# Editing a minibinder against a Bacillus thioesterase

The binder covers a largely hydrophobic surface of a Bacillus thioesterase, where several strands lie beside a helix. One strand also offers backbone groups and charged side chains for polar contacts. The binder has 68 residues and three helices.

Target sequence: MQSKKEHLYHFTNVLDFEYICLEKKGLGFPELEEVMFSYVLSMPQGTLEFKECWISREYVEGEELRTVQVTFEDSKIKKAVRLWGSKRNIDGKVLAMTMDFLNLETKELEYEMDILKVAQKN

Starting binder: MKLMSEEQREIARQVLRPLFRIMKEDGYSAEELFENNVEYYEEKLASGEITPEQFEERIEILREVIEQ

Backbone model:
């Protein structure tokens, strides 16, 4: 079964991301988006600047998978770091998040590391 | 297989420290976060998905970002 990724939201400004999260909180906005938003707000001031966030969905084996992807970049050295996680709609579980190091000049993925988020215990 | 450069290692600290802070605020203990990730990476080491050098690198960064 082919998966087709559909971009639901694209934010290039952290305040727009915050605004949407606040408006949708009472409408069952998914936990993944809230966690990633809290992460964006918690990033320390430094050489990395918020570049963009994509919220996407795709269907894998007939089930909806929601993906949130946040990119920070340092335009002086043409490098970026991207953090992303996905959850299946049916169980809401986020098992891992992935950190990517990107070279903006070559478009290469320089390093990838996944980090286990402790999922809901059952 | 690649290891992180020193520059990437510093960026990883900046990225991962707040991520684990949020998880701790969500109720996970530092020990739980560390042990779960170590077990996860042990599985990847056993399967050959990562090298021993990569495993040691990941353990080192986990200690730096979870306990700070």
């Amino acid at each position: 079964m082919q998966s087709k990724k559909e971009h639901l939201y694209h934010f290039t400004n952290v305040l727009d991301f915050e605004y949407i999260c606040l408006e949708k909180k009472g409408l069952g906005f998914p936990e993944l988006e809230e966690v990633m938003f809290s992460y964006v707000l918690s990033m320390p001031q430094g050489t990395l600047e918020f570049k963009e966030c994509w919220i996407s969905r795709e269907y894998v084996e007939g089930e909806e998978l929601r993906t949130v992807q946040v990119t920070f970049e340092d335009s002086k050295i043409k490098k970026a770091v991207r953090l992303w996680g996905s959850k299946r709609n049916i169980d809401g579980k986020v098992l891992a998040m992935t950190m990517d190091f990107l070279n903006l000049e070559t478009k290469e993925l320089e390093y990838e590391m996944d980090i286990l988020k402790v999922a809901q215990k059952n | 297989m690649k290891l992180m450069s020193e520059e990437q290692r510093e960026i990883a600290r900046q990225v991962l420290r707040p991520l684990f802070r949020i998880m701790k605020e969500d109720g996970y203990s530092a020990e739980e976060l560390f042990e779960n990730n170590v077990e996860y990476y042990e599985e990847k080491l056993a399967s050959g998905e990562i090298t021993p050098e990569q495993f040691e690198e990941r353990i080192e960064i986990l200690r730096e970002v979870i306990e700070q």

All structures and binding outcomes here are computed rather than measured. Each step edits the working design, meaning the best design so far, and is compared with it. Residues belong to the binder unless marked as the target's.

## Step 1: A12->Q/L33->A/I61->L

A12 in helix 1 rests on target M99, L33 in helix 2 grazes target V118, and I61 in helix 3 meets target M113. Is this variant predicted to bind more tightly than the starting design?

Prediction: No, far less tightly, and the edits are discarded. The variant cannot be placed reliably on the target. Glutamine may crowd a hydrophobic spot with a polar group, but the other edits could also be responsible.

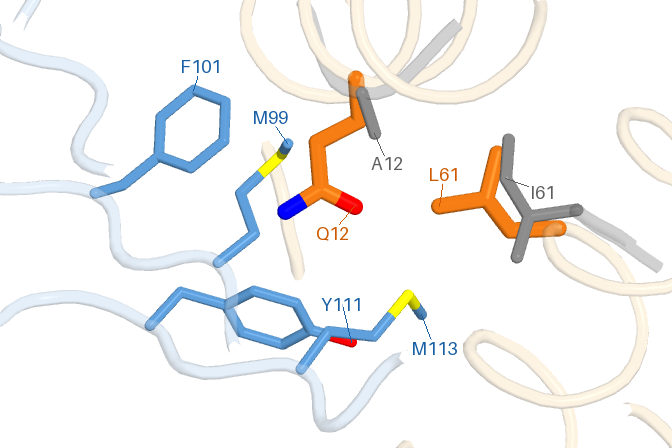
A12->Q and I61->L near target M99, F101, Y111 and M113, with old side chains gray, new ones orange and target residues blue. Throughout, dashed lines are the polar contacts of just the one model drawn; only those that persist from model to model count as bonds in the text.

## Step 2: K2->Q/R21->N

K2 in the opening loop brushes target E110 and Y111, and R21 in helix 1 brushes target S42. Does the pair improve or worsen modelled binding?

Prediction: Neither; it looks neutral and is not kept. Q2 still grazes target Y111, and N21 has no lasting contact. These peripheral positive charges seem to contribute little here.

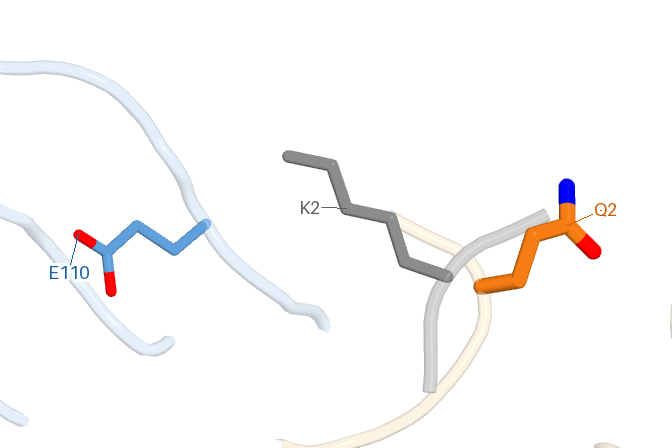
K2->Q beside target E110.

## Step 3: L3->E/E32->V

L3 in the opening loop skims target Y111, while E32 in helix 2 forms a salt bridge with target K121. What is the expected effect on binding?

Prediction: Essentially none, so the working design stands. E3 keeps the faint contact and V32 loses the bridge. That ion pair may be worth little because water competes for both charges.

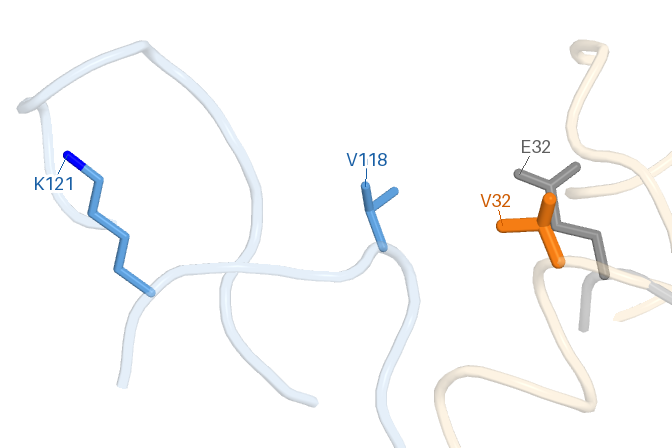
E32->V near target V118 and K121.

## Step 4: L3->Y/M23->I

Loop residue L3 only just reaches target Y111, and M23 in helix 1 lies against target K117. In which direction do the edits push predicted binding?

Prediction: Nowhere; it stays about level, and neither is kept. Both new residues retain the old partners, suggesting that isoleucine can cover the lysine's hydrocarbon stem much as methionine does.

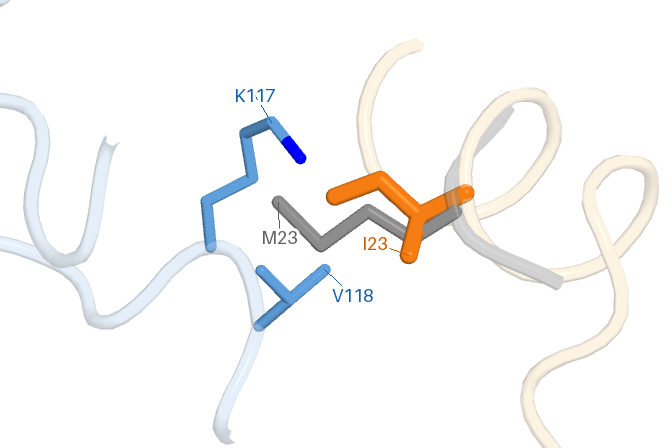
M23->I beside target K117 and V118.

## Step 5: K2->R/L19->A

Loop residue K2 lightly touches target E110 and Y111. L19 in helix 1 nestles against target Y39, L83 and M97. Does this variant represent an improvement in computed binding?

Prediction: Yes, an improvement, and both edits enter the working design. R2 grazes target Y111, and A19 retains only target Y39. Elsewhere, M4 gains target F101, Q14 gains target P44, and V15 trades target V81 for L83, while hydrogen bonds to target E110 and Y39 disappear. Removing the branched leucine may let helix 1 settle differently, though neither edit is tested alone.

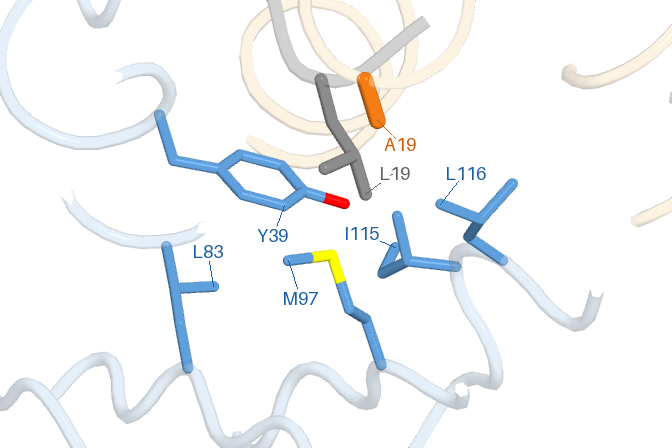
L19->A among target Y39, L83, M97, I115 and L116.

## Step 6: Q8->V/Q14->S/F20->Y

In helix 1, Q8 contacts target F101, Q14 target P44, and F20 target L116. Would dropping this variant mean missing a better predicted binder?

Prediction: No, drop it; computed binding declines. V8 touches target F101 and Y111, but S14 and Y20 make only glancing contacts. The binder shifts, gaining a hydrogen bond from the L3 backbone to target Y111 while parting A12 from target M99 and V15 from target L83. That lost hydrophobic packing may outweigh the gains.

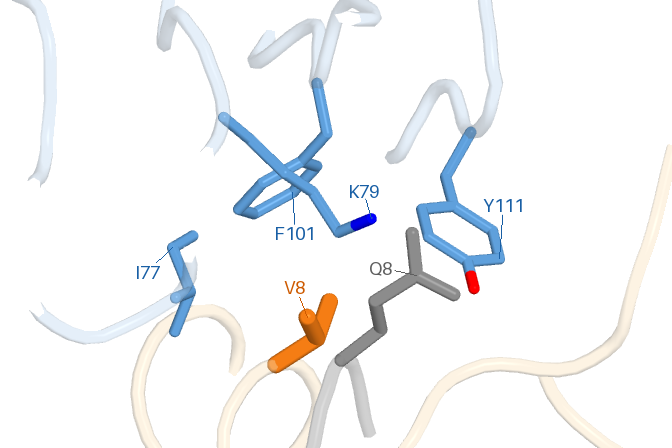
Q8->V near target I77, K79, F101 and Y111.

## Step 7: N36->D/E57->K

N36 in helix 2 brushes target K117 and V118, and E57 in helix 3 hydrogen-bonds to target Y111. Is the variant expected to bind more tightly than the working design?

Prediction: No, much less tightly, and it is set aside. No dependable bound arrangement emerges. Lysine cannot accept a hydrogen bond as glutamate does, which is a plausible cause, although the new charge at position 36 may also matter.

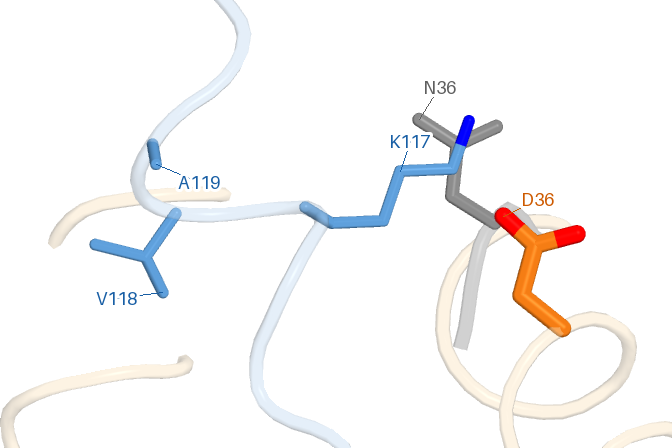
N36->D near target K117, V118 and A119.

## Step 8: I11->M/A19->P/N37->S

In helix 1, I11 sits against target V81 and F101, and A19 against target Y39. N37 in helix 2 hydrogen-bonds to the backbone of target I115 and K117. Do these edits improve or worsen predicted binding?

Prediction: They worsen it greatly and are discarded. The binder's placement is uncertain, so contacts offer no explanation. Proline is a reasonable suspect because it lacks the backbone amide hydrogen that holds a helix together.

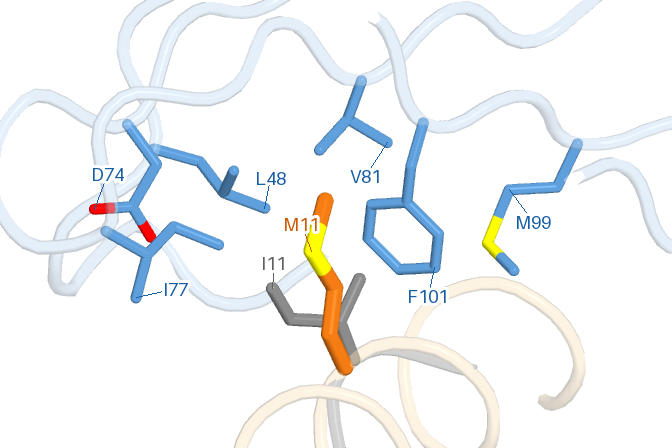
I11->M, with the variant laid onto the earlier design's pose, near target I77, V81, M99 and F101.

## Step 9: R2->W/I22->H/Y41->K

Loop residue R2 skims target Y111, and I22 in helix 1 meets target S38. Y41 in helix 2 lies against target D114 and hydrogen-bonds to its backbone. What effect on binding is expected?

Prediction: Binding is expected to diminish sharply, and the working design stays. The variant finds no convincing position. Losing the tyrosine's ring and hydroxyl may undo an anchor on the strand, but that edit is not isolated.

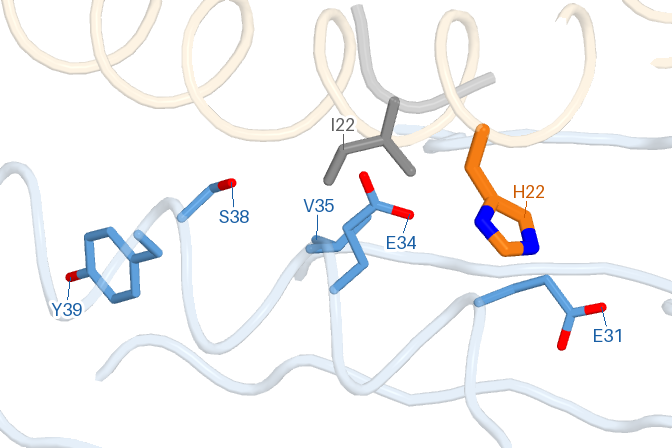
I22->H near target E31, E34, V35, S38 and Y39.

## Step 10: A12->F/Y28->W

A12 in helix 1 touches target M99, and Y28 in the following loop rests on target V118. Which way does enlarging both push modelled binding?

Prediction: Steeply downward, so neither edit is kept. The complex is too uncertain to read. Both variants with a larger residue at position 12 fare badly, hinting at limited room there, although each carries other edits.

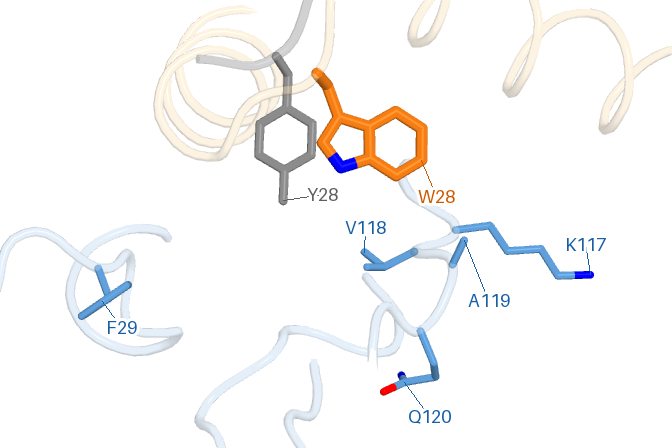
Y28->W near target F29, K117, V118, A119 and Q120.

## Step 11: L16->M/N37->V

L16 in helix 1 contacts target I115, while N37 in helix 2 hydrogen-bonds to the backbone of target I115 and K117. Is this variant an improvement in predicted binding?

Prediction: Yes, a large one, and both edits are carried forward. M16 spans target M113 and I115, and V37 exchanges the hydrogen bonds for contact with target L116. I11 gains target Y39 and I77, while P18 leaves target S42 and I22 leaves target S38. Together, the new side chains probably cover the strand's hydrophobic residues better, without the cost of stripping water from an amide.

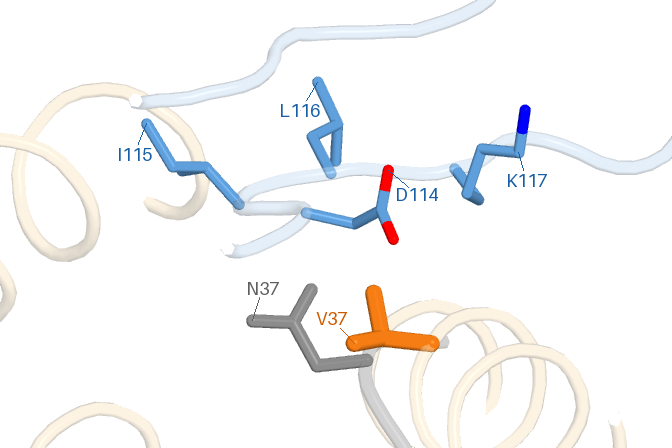
N37->V beside target D114, I115, L116 and K117.

## Step 12: P18->A/N36->S/Y40->S

P18 in helix 1 sits on target V35 and S38. In helix 2, N36 grazes target K117, V118 and A119, and Y40 lies over target D114 and K117. Would leaving this variant out mean missing a better predicted binder?

Prediction: Yes, keep it; it is modelled to bind better and becomes the working design. A18 retains target V35, S36 stays peripheral, and S40 hydrogen-bonds to target D114, though the Q14 backbone loses its bond to target S38. The new hydrogen bond may help, as may a more regular helix without proline.

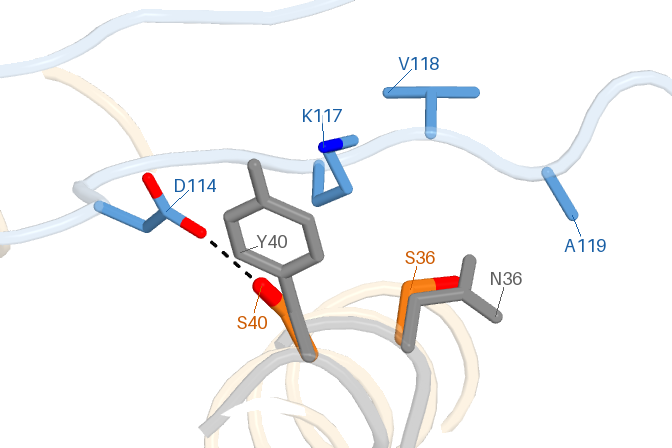
Y40->S and N36->S near target D114, K117, V118 and A119.

## Step 13: V15->L/E25->R

In helix 1, V15 fits against target V35, L83 and I115, while E25 has no regular partner. Is tighter binding predicted for this variant?

Prediction: No, it binds about as tightly and is not adopted. L15 touches target V35, Y39 and M99. R25 forms a salt bridge with target E34 as R21 loses its own, so the edits appear to exchange contacts of similar worth.

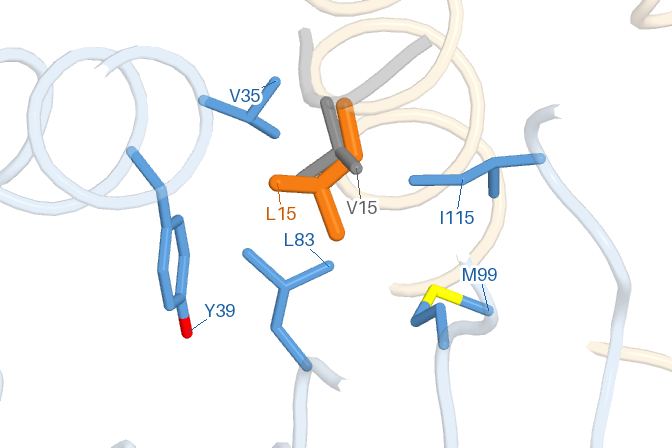
V15->L among target V35, Y39, L83, M99 and I115.

## Step 14: V15->L/Y41->F

V15 in helix 1 contacts target V35, L83 and I115. Y41 in helix 2 leans on target D114 and hydrogen-bonds to its backbone. Does this pair improve or worsen computed binding?

Prediction: Neither, and the working design is unchanged. L15 reaches target V35, Y39, M99 and I115. F41 loses the hydrogen bond but meets target M113 and D114, while A12 and I61 leave target M113. The ring may matter more than the hydroxyl.

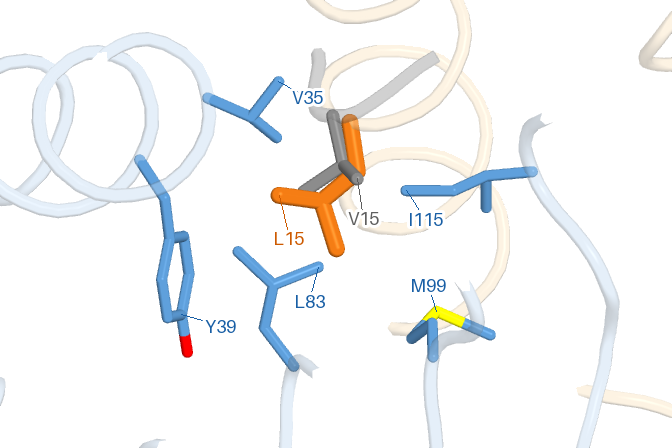
V15->L beside target V35, Y39, L83, M99 and I115.

## Step 15: A18->V/R58->Y

A18 in helix 1 touches target V35. R58 in helix 3 lies against target Y111 and M113, hydrogen-bonding to that tyrosine and to the backbone of target E112. What is the expected effect?

Prediction: Binding is expected to diminish, and the edits are dropped. V18 adds target E34 and S38. Y58 loses target Y111 but keeps the other partners, and A12 loses target M99 and M113. Valine may lift helix 1, or tyrosine may replace arginine's flexible reach poorly; new loop contacts with target Y111 apparently do not compensate.

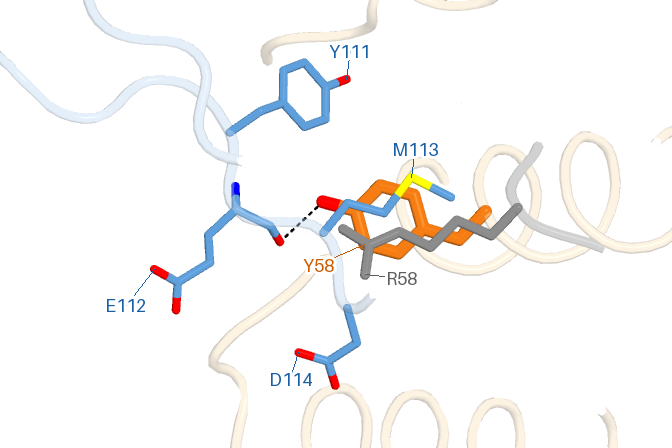
R58->Y beside target Y111, E112, M113 and D114.

## Step 16: R2->K/A19->M/F20->L

Loop residue R2 now forms a salt bridge with target E110. In helix 1, A19 skims target V35, M97 and I115, and F20 skims target I115 and L116. In which direction does predicted binding move?

Prediction: It stays about where it is, and the edits are not kept. M19 reaches target M97, I115 and L116, but K2 loses the bridge, L20 has no lasting contact, and A12 leaves target M99 and M113. Gains and losses may cancel. Position 19 seems able to accommodate a long, flexible side chain.

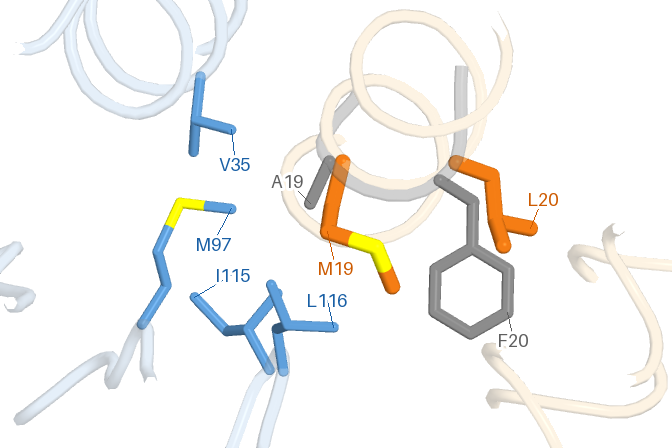
A19->M and F20->L near target V35, M97, I115 and L116.

## The final design and what the target favors

The best design overall comes from step 12 and carries K2->R/L16->M/P18->A/L19->A/N36->S/N37->V/Y40->S. It is predicted to bind far better than the start, with a confidently modelled interface.

Final binder: MRLMSEEQREIARQVMRAAFRIMKEDGYSAEELFESVVESYEEKLASGEITPEQFEERIEILREVIEQ

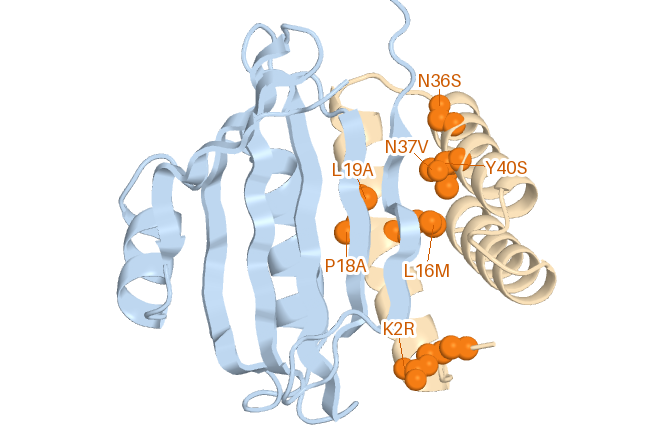
The whole final complex, with the target pale blue, the binder pale orange and side chains that differ from the start as orange spheres.

The predictions favor a hydrophobic face on helix 1: I11 against target Y39 and I77, a small residue at 12 against target M99, and valine or leucine at 15 against target V35. The largest predicted gain pairs methionine at 16, on target I115, with valine at 37, on target L116. Alanines at 18 and 19 each appear in improved variants, though neither is tested alone.

Along the strand, the predictions favor polar partners for target D114, supplied by S40 and K44, with an aromatic ring at 41. E57 and R58 provide hydrogen bonds to target Y111. Peripheral salt bridges seem to matter less.

They argue against bulk at 12, proline at 19, lysine at 41 or 57, tyrosine at 58, and combinations that pull helix 1 away from both target L83 and M99. Each of these cautions is an inference from edits made together.